# An antibody Fv against a Spirochaeta lutea solute-binding protein

The target is the solute-binding protein family 3/N-terminal domain-containing protein of Spirochaeta lutea, possibly one domain of it: MMAGSLIMSACSDSETRALDLPVEELIVTRGRFGVIQPHYARIHEEADSSSRVVDLVRRGGVVELIEAAPFETLERGSVDYWYSVAYSIVLPNGSPQSREGWIFGQDLVLFTTRARAQNASAQLGDGVYGHE

The starting Fv, with heavy (H:) and light (L:) chains numbered sequentially and target residues left unprefixed: VH: QVQLVQSGAEVKKPGSSVKVSCKASGGAFREIGMSWVRQAPGQGLEWMGGIVPIYGLINYAQKFQGRVTITADESTSTAYMELSSLRSEDTAVYYCARLEIPTDDDDDDADDSEEIWGQGTTVTVSS VL: QSALTQPASVSASPGQSITISCTGTSSDSRKLRYVSWYQQHPGKAPKLLIFDVSNRASGVSHRFSGSKSGNTASLTISGLQAEDEADYYCSSQVHVFAQVFGTGTKVTVL

The two are predicted to dock like this:
């Protein structure tokens, strides 16, 4: 989202939320799937770095974007969105669990389809990252 | 260099509990994970569970769910593993291991990708 | 959901190279992205050799190398030496709270 929402007149609070893009438009435009980039990324309870960390996820994990916070945030020197994401983990003995939480966009590279995200994820795991 | 020092050997009766400590010294007890791994005599390594102390995140291997409790005390840099309802097949060496969780808040202490293991704690369960 | 499978033993003479395989029972190759290798001498704690498939841990000899292909990770020990006689374990940690160890391989130096 651009700060180019420029000359935003003060409407009532319910109407001034026009600066906030609809969640569906943000996700459709930027992608519905993300691939975790850092070795470990924090999953938070809320779209706020001071909120409780509820999970840690690893490079190459594929997440589905459910929701974007309706505003950009400055975190760790980067301006980006917080995204609510869904993902699965495999516990010891192979039982999958579904998890959800908030992640800062800096930790993701976004893709429009699951297949593209899965392909990018596989390339991270081959040790020939971004190469062929 | 971070070192992990575990509590001493224990002899236990069936049905009792054991609590093993693992103290981290010489390094930050921050953005790290602590794992517990056991090894029965002549057998392989078996992961039991782990904790990320600064976030209070805990998970257990399904085999030990309901019998194992893992905790940590950040003020003393000590992790604990308690195993209850002991059986003879719980006779093993119990290890703690420190896992790195690299984040943007990197410590200047030359903390690297090395994984550090405690010396092991022998627990013998016998009548 | 099954353990990582390794050969029970491998032997070779000094100076030779050996390769230890680690095969998952799942076709999900993402599990092998996080493969580590450990060396364990009798009576000692395991020592990390390789993490994330191919990265050597600090201070580990360049004689140790890791790779993967498909659903199999491999540890190669080149220039085999007497002190390499030990048990070797692969491990996978797809999540900070989910780790599995392989069945273990005894390496004998003839």
């Amino acid at each position: 989202m651009m700060a180019g929402s420029l000359i935003m007149s003060a409407c009532s609070d319910s109407e001034t939320r026009a600066l906030d893009l609809p969640v569906e438009e943000l996700i459709v435009t930027r992608g519905r799937f993300g691939v975790i980039q850092p070795h470990y990324a924090r999953i938070h309870e809320e779209a706020d770095s001071s909120s409780r960390v509820v999970d840690l996820v690893r490079r190459g994990g594929v997440v589905e974007l459910i929701e974007a916070a309706p505003f950009e945030t400055l975190e760790r020197g980067s301006v980006d969105y917080w995204y609510s994401v869904a993902y699965s983990i495999v516990l010891p003995n192979g039982s999958p669990q579904s998890r959800e939480g908030w992640i800062f966009g800096q930790d993701l590279v976004l893709f429009t389809t699951r297949a593209r995200a899965q392909n990018a994820s596989a390339q991270l795991g081959d040790g020939v990252y971004g190469h062929e | 260099q971070v070192q992990l020092v575990q509590s001493g050997a224990e002899v236990k009766k069936p049905g009792s509990s054991v609590k093993v400590s693992c103290k981290a010294s010489g390094g930050a007890f921050r953005e790290i994970g602590m794992s517990w791994v056991r090894q029965a005599p002549g057998q392989g390594l078996e992961w039991m569970g782990g904790i990320v102390p600064i976030y209070g995140l805990i998970n257990y291997a399904q085999k030990f769910q309901g019998r194992v409790t893992i905790t940590a005390d950040e003020s003393t840099s000590t992790a604990y593993m308690e195993l209850s309802s002991l059986r003879s097949e719980d006779t093993a060496v119990y290890y703690c291991a420190r896992l790195e969780i690299p984040t943007d808040d990197d410590d200047d202490d030359a903390d690297d990708s090395e994984e550090i293991w405690g010396q092991g704690t022998t627990v013998t369960v016998s009548s | 959901q099954s353990a990582l499978t390794q050969p029970a033993s491998v032997s070779a003479s000094p100076g030779q190279s050996i390769t230890i395989s680690c095969t998952g029972t799942s076709s999900d190759s993402r599990k092998l992205r996080y493969v580590s290798w450990y060396q364990q001498h009798p009576g000692k704690a395991p020592k990390l050799l390789i993490f994330d498939v191919s990265n050597r841990a600090s201070g580990v000899s360049h004689r140790f190398s890791g790779s993967k292909s498909g659903n199999t990770a491999s540890l190669t020990i080149s220039g085999l030496q007497a002190e390499d006689e030990a048990d070797y374990y692969c491990s996978s940690q797809v999540h900070v709270f989910a780790q599995v160890f392989g069945t273990g391989t005894k390496v004998t130096v003839l």

Every structure and every effect on binding here comes from computer prediction, with nothing measured.

## The heavy chain at R42 and the light chain loops

We begin with H:Y55F and L:V94L, a variant expected to be a weaker binder than the starting design, our current lead. In CDR-H2, H:Y55 hydrogen-bonds to R42 and rests against V53 and L56. Phenylalanine touches all three but lacks the hydroxyl for that bond. Position L:94 only grazes the target either way, while L:R33 loses its bond to the S121 backbone. We cannot separate the substitutions' effects.

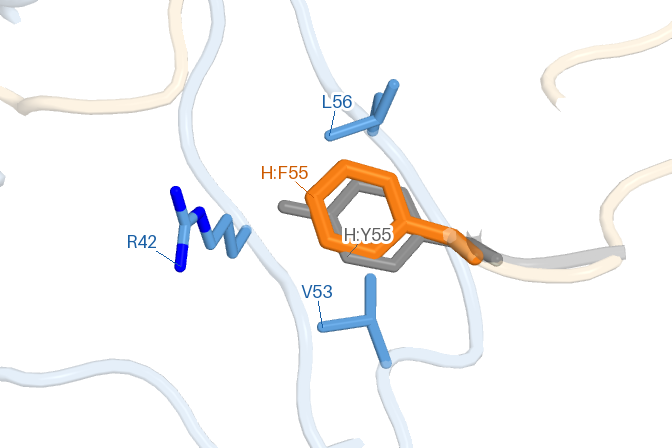
H:Y55F beside R42, V53 and L56, with the old side chain gray, the new one orange and target residues blue. The close-ups each come from a single predicted structure, whose polar contacts are dashed; the text goes by what most predictions agree on, which may be fewer bonds.

Combine H:Y55G, H:T103S and H:D105L, and the Fv is far less likely to bind, by the model. No reliable pose emerges. H:D105 has no steady contact to lose, but H:Y55 and H:T103 both hydrogen-bond to R42. Glycine also removes the ring covering V53 and L56, a plausible cost.

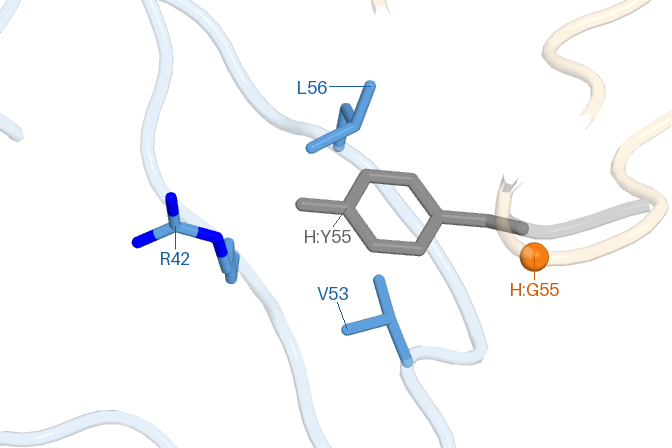
H:Y55G laid onto the earlier pose, near R42, V53 and L56.

With H:I101V, L:Q93V and L:A98I, we expect a weaker binder. The pose shifts, and the shorter valine in CDR-H3 loses the contact H:I101 makes with Y40. In CDR-L3, the backbone hydrogen bond between L:Q93 and R58 disappears, and L:I98 touches P92 but not L91, whereas alanine meets both.

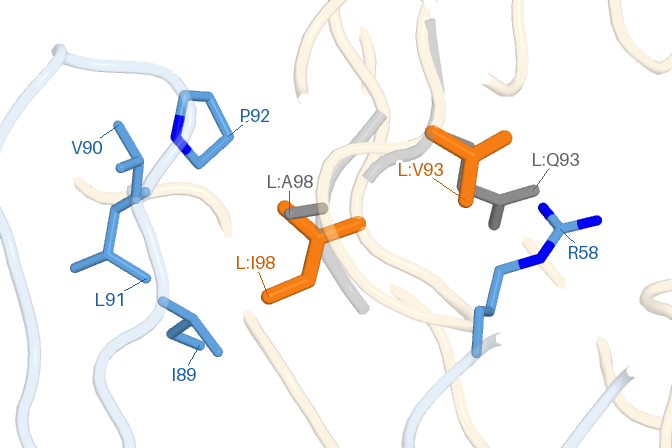
L:A98I and L:Q93V with R58, I89, V90, L91 and P92.

Pairing H:Y55F with L:A98I also makes binding less likely, by the model. Again the R42 bond and the L91 contact go, and in the shifted pose L:R33 releases the S121 backbone. Isoleucine may be too bulky beside L91 and P92, although it is never tested alone.

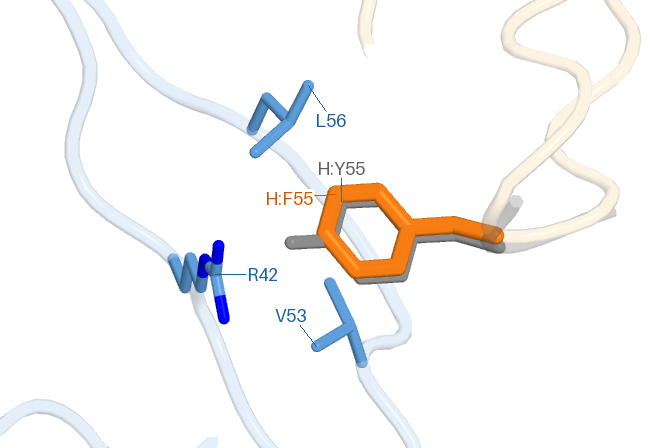
H:Y55F next to R42, V53 and L56.

## CDR-L1 at S121 and CDR-H3 at Y40

The variant carrying H:A110D and L:R33D is expected to bind more weakly. Position H:110 makes no steady contact in either form. L:R33, however, lies against G60 and G125 and hydrogen-bonds to S121, including its backbone. Aspartate merely brushes G125. It has neither arginine's reach nor its hydrogen-bond donors, which probably explains the loss.

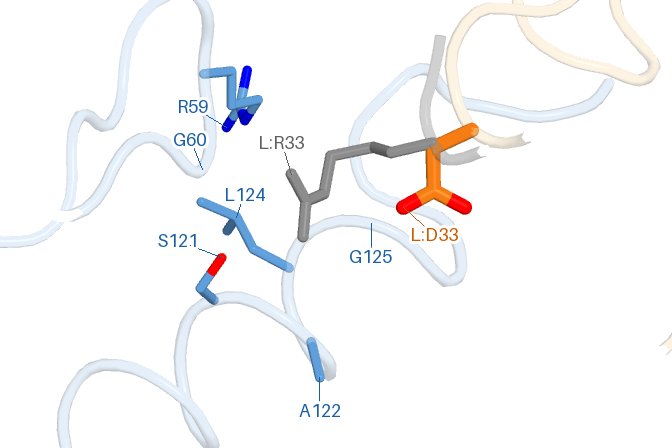
L:R33D among R59, G60, S121, A122, L124 and G125.

Next come H:N59M, H:I101A and H:T103Y, together less likely to bind, by the model. Alanine hardly reaches Y40, and tyrosine gives up threonine's packing and hydrogen bond with R42. As the pose moves, H:M59 meets P92 and H:E100 bonds to Y40, but such gains apparently fail to compensate.

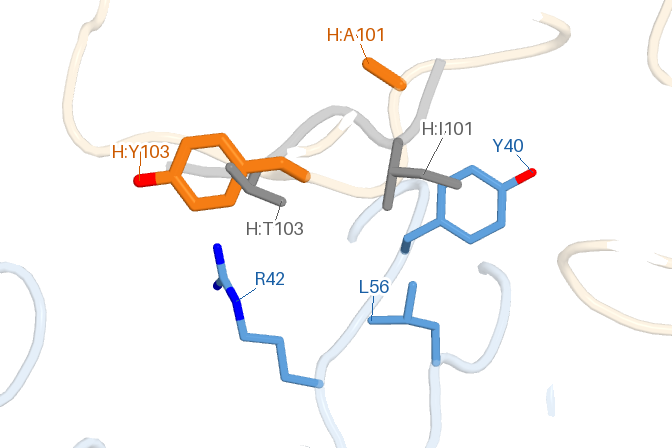
H:T103Y and H:I101A with Y40, R42 and L56.

H:Y55F with L:R33Q gives a weaker predicted binder. The ring keeps its packing without the R42 bond, and the pose shifts. Glutamine can donate hydrogen bonds, yet it finds no steady partner, suggesting that polarity alone cannot replace arginine at S121.

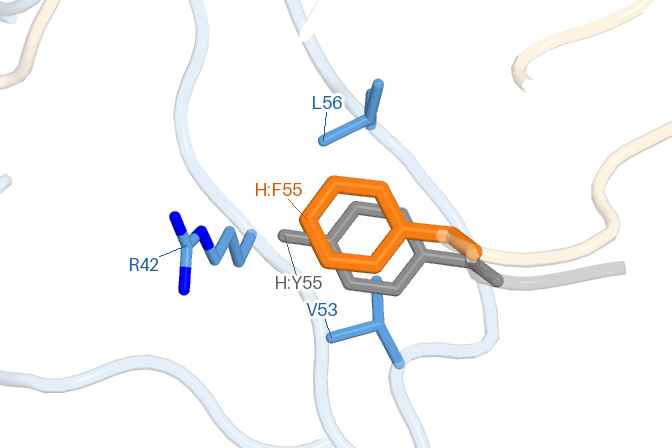
H:Y55F against R42, V53 and L56.

For H:Y55F with L:R33T, the model again finds binding less likely. The R42 bond is missing as before, and short threonine makes none of arginine's contacts. The shifted pose adds a bond from H:Q62 to N93 and brings H:I101 against L56, without recovering the loss. The starting design remains the current lead.

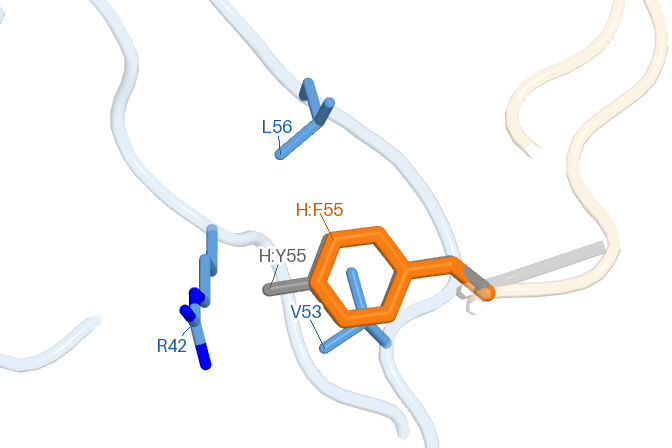
H:Y55F and its target neighbors R42, V53 and L56.

## Charged contacts and the V53 to R59 stretch

Now take H:D104R, L:R30T and L:F97Y, which leave the Fv about as likely to bind, by the model. Reversing the charge at H:104 removes a salt bridge with R76, while the light chain positions have little or no contact. The pose shifts, and L:R33 loses its S121 backbone bond, but H:N59 bonds to R99 and the H:Q62 backbone to that of P92. These changes may balance out. We keep the current lead.

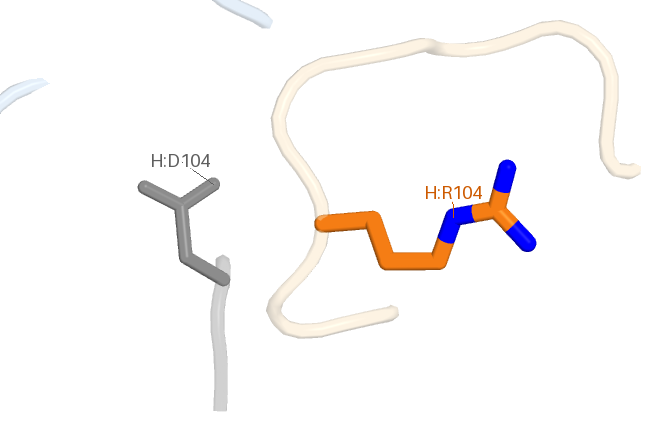
H:D104R, with the old binder laid onto the new pose and no target residue near enough to draw.

H:Y55R, H:L57W and L:D52A produce what is expected to be a much weaker binder, with no dependable pose. We can reason only from the old contacts. Arginine would put positive charge beside R42, tryptophan could crowd V53 through L56 where leucine sits, and alanine cannot form the salt bridge of L:D52 with R58.

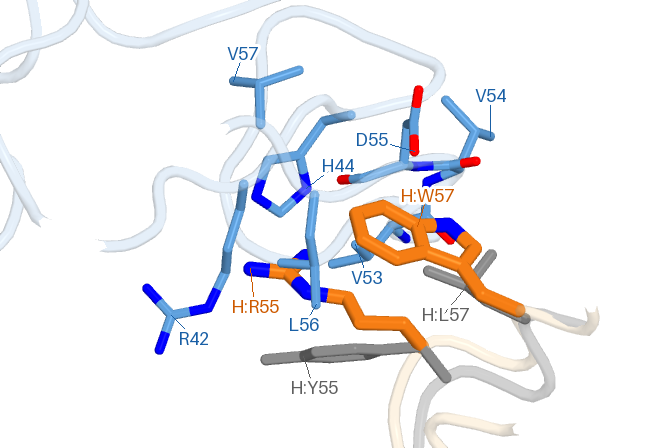
H:L57W and H:Y55R laid onto the earlier pose, with R42, H44 and V53 through V57.

With H:Y55D and L:R30L, binding becomes less likely, by the model. Aspartate forms a salt bridge with R42 and keeps V53, but no longer reaches L56. L:L30 meets V90 in a shifted pose, and L:R33 loses its S121 backbone bond. Complementary charge at H:55 may be a poor exchange for a ring's broad surface.

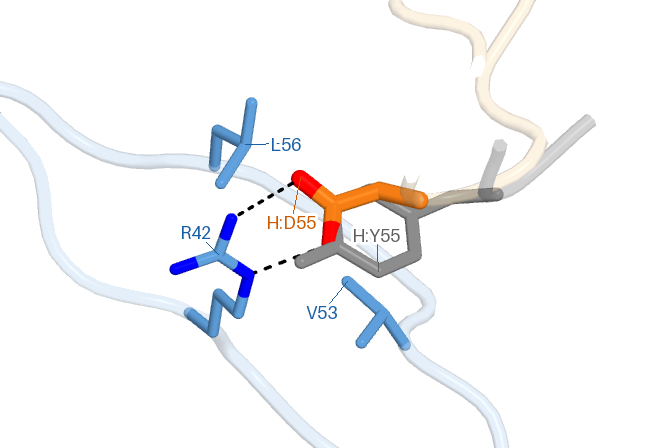
H:Y55D beside R42, V53 and L56.

Introduce H:L57P, L:Y34L and L:Q93F, and we expect a far weaker binder. The model cannot place it with confidence. Proline could distort CDR-H2, leucine cannot reproduce the hydrogen bond from L:Y34 to the R59 backbone, and phenylalanine adds bulk near R58. Any of these could contribute.

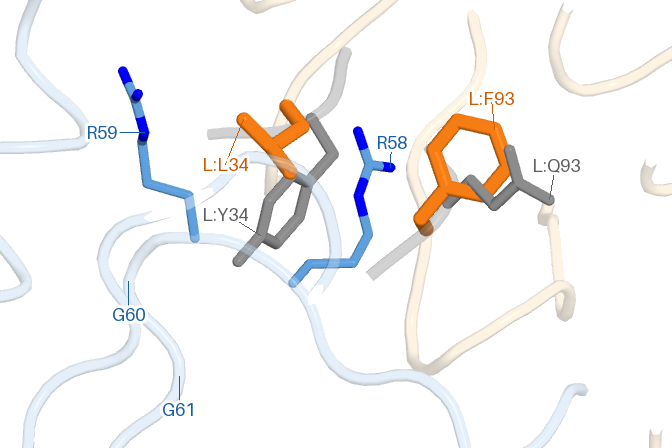
L:Y34L and L:Q93F laid onto the earlier pose, beside R58, R59, G60 and G61.

## CDR-H2 and its surroundings

The pair H:L57I and H:L99K is more likely to bind, by the model, and becomes the current lead. Isoleucine keeps V54 and D55 but leaves V53 and L56, while H:99 has no steady contact before or after. Elsewhere, H:I101 reaches L56, H:N59 bonds to R99, and H:Q62 makes a backbone bond with P92. The Fv may be seating better overall, but the substituted residues' own contacts do not explain the gain.

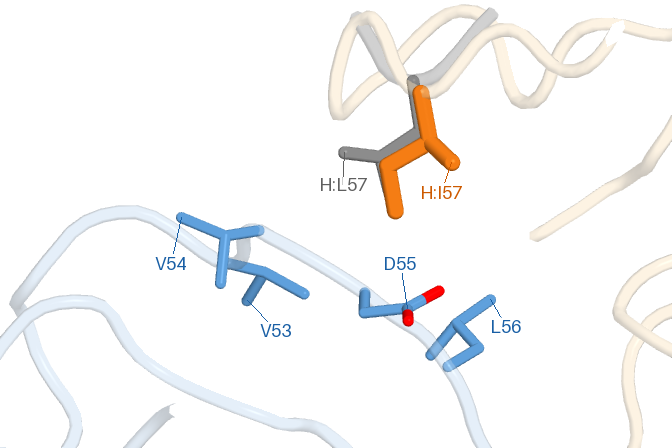
H:L57I along V53, V54, D55 and L56.

Adding H:G33A, H:Y55F and L:L32G yields a stronger expected binder, and we carry all three forward. Neither H:33 nor L:32 has a steady target contact, so they may act through loop shape. H:F55 packs on R42, V53 and L56 without a hydrogen bond. H:A61 now meets P92, H:T103 packs against R42, and L:H95 bonds to the L56 backbone, although H:I101 leaves L56 and L:Q93 loses a bond to Y40. H:Y55F has now appeared in both weaker and stronger predicted binders, so the hydroxyl seems dispensable in this setting, without its removal necessarily helping.

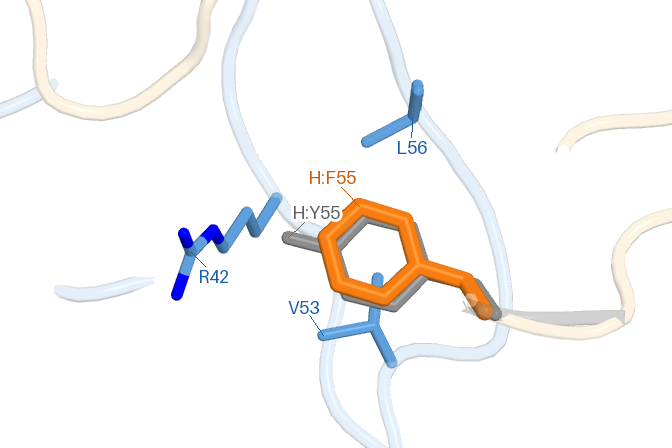
H:Y55F alongside R42, V53 and L56.

H:F55L, H:I57Q and L:R33N leave the Fv much less likely to bind than the current lead, by the model. Leucine lies along V53 through L56 but abandons R42, polar glutamine only skims V54, and asparagine touches G125 without bonding to S121. The pose shifts, separating H:N59 from L91 and R99, and H:A61 from P92. The damage appears to be spread across the interface.

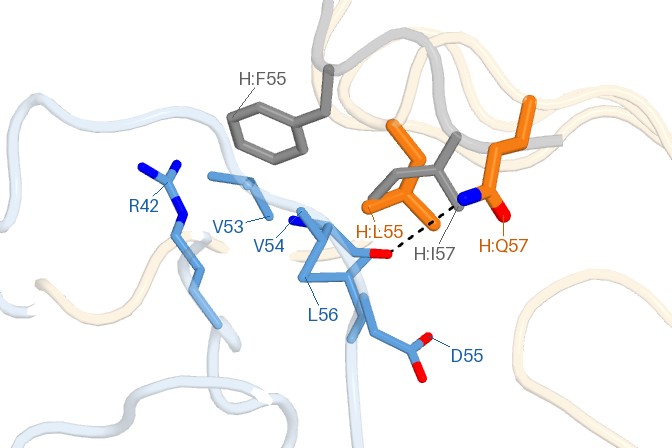
H:F55L and H:I57Q with R42 and V53 through L56.

## The whole interface

The best design carries H:G33A, H:Y55F, H:L57I, H:L99K and L:L32G. It has a confidently modelled interface and is expected to be a far stronger binder than the start.

Its sequence is: VH: QVQLVQSGAEVKKPGSSVKVSCKASGGAFREIAMSWVRQAPGQGLEWMGGIVPIFGIINYAQKFQGRVTITADESTSTAYMELSSLRSEDTAVYYCARKEIPTDDDDDDADDSEEIWGQGTTVTVSS VL: QSALTQPASVSASPGQSITISCTGTSSDSRKGRYVSWYQQHPGKAPKLLIFDVSNRASGVSHRFSGSKSGNTASLTISGLQAEDEADYYCSSQVHVFAQVFGTGTKVTVL

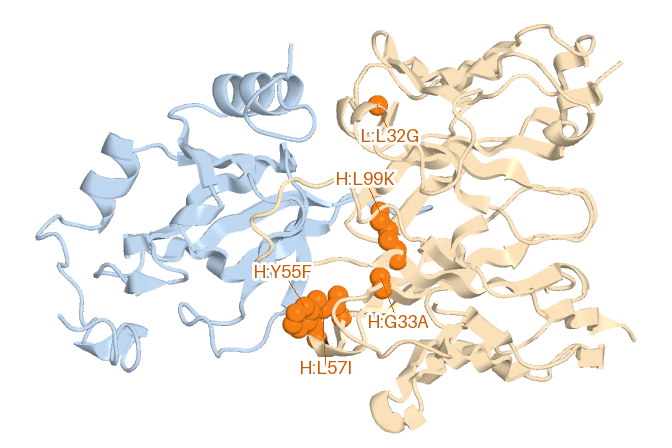
The final complex, with the target pale blue, the binder pale orange and side chains that differ from the start as orange spheres.

What does this target want? Since substitutions always come in groups, our answers are inferences. The predictions favor an aromatic ring at H:55 spanning R42, V53 and L56, with a branched aliphatic residue at H:57 against V54 and D55. They favor isoleucine at H:101 on Y40, and acidic or hydroxyl partners around R42, here H:E31, H:D104 and H:T103.

On the light chain, they favor arginine at L:33 reaching S121, with L:Y34 and L:Q93 kept beside R58. L:H95 supplies hydrogen bonds to D55 and the L56 backbone, and L:V96 packs nearby, though neither is varied. Around L91, P92 and R99, the favored arrangement has H:N59, H:A61 and H:Q62 close against the target.

The predictions argue against shortening L:R33 or H:I101, giving up the ring at H:55, enlarging L:A98, or putting proline, tryptophan or glutamine at H:57. The salt bridge to R76, by contrast, appears expendable.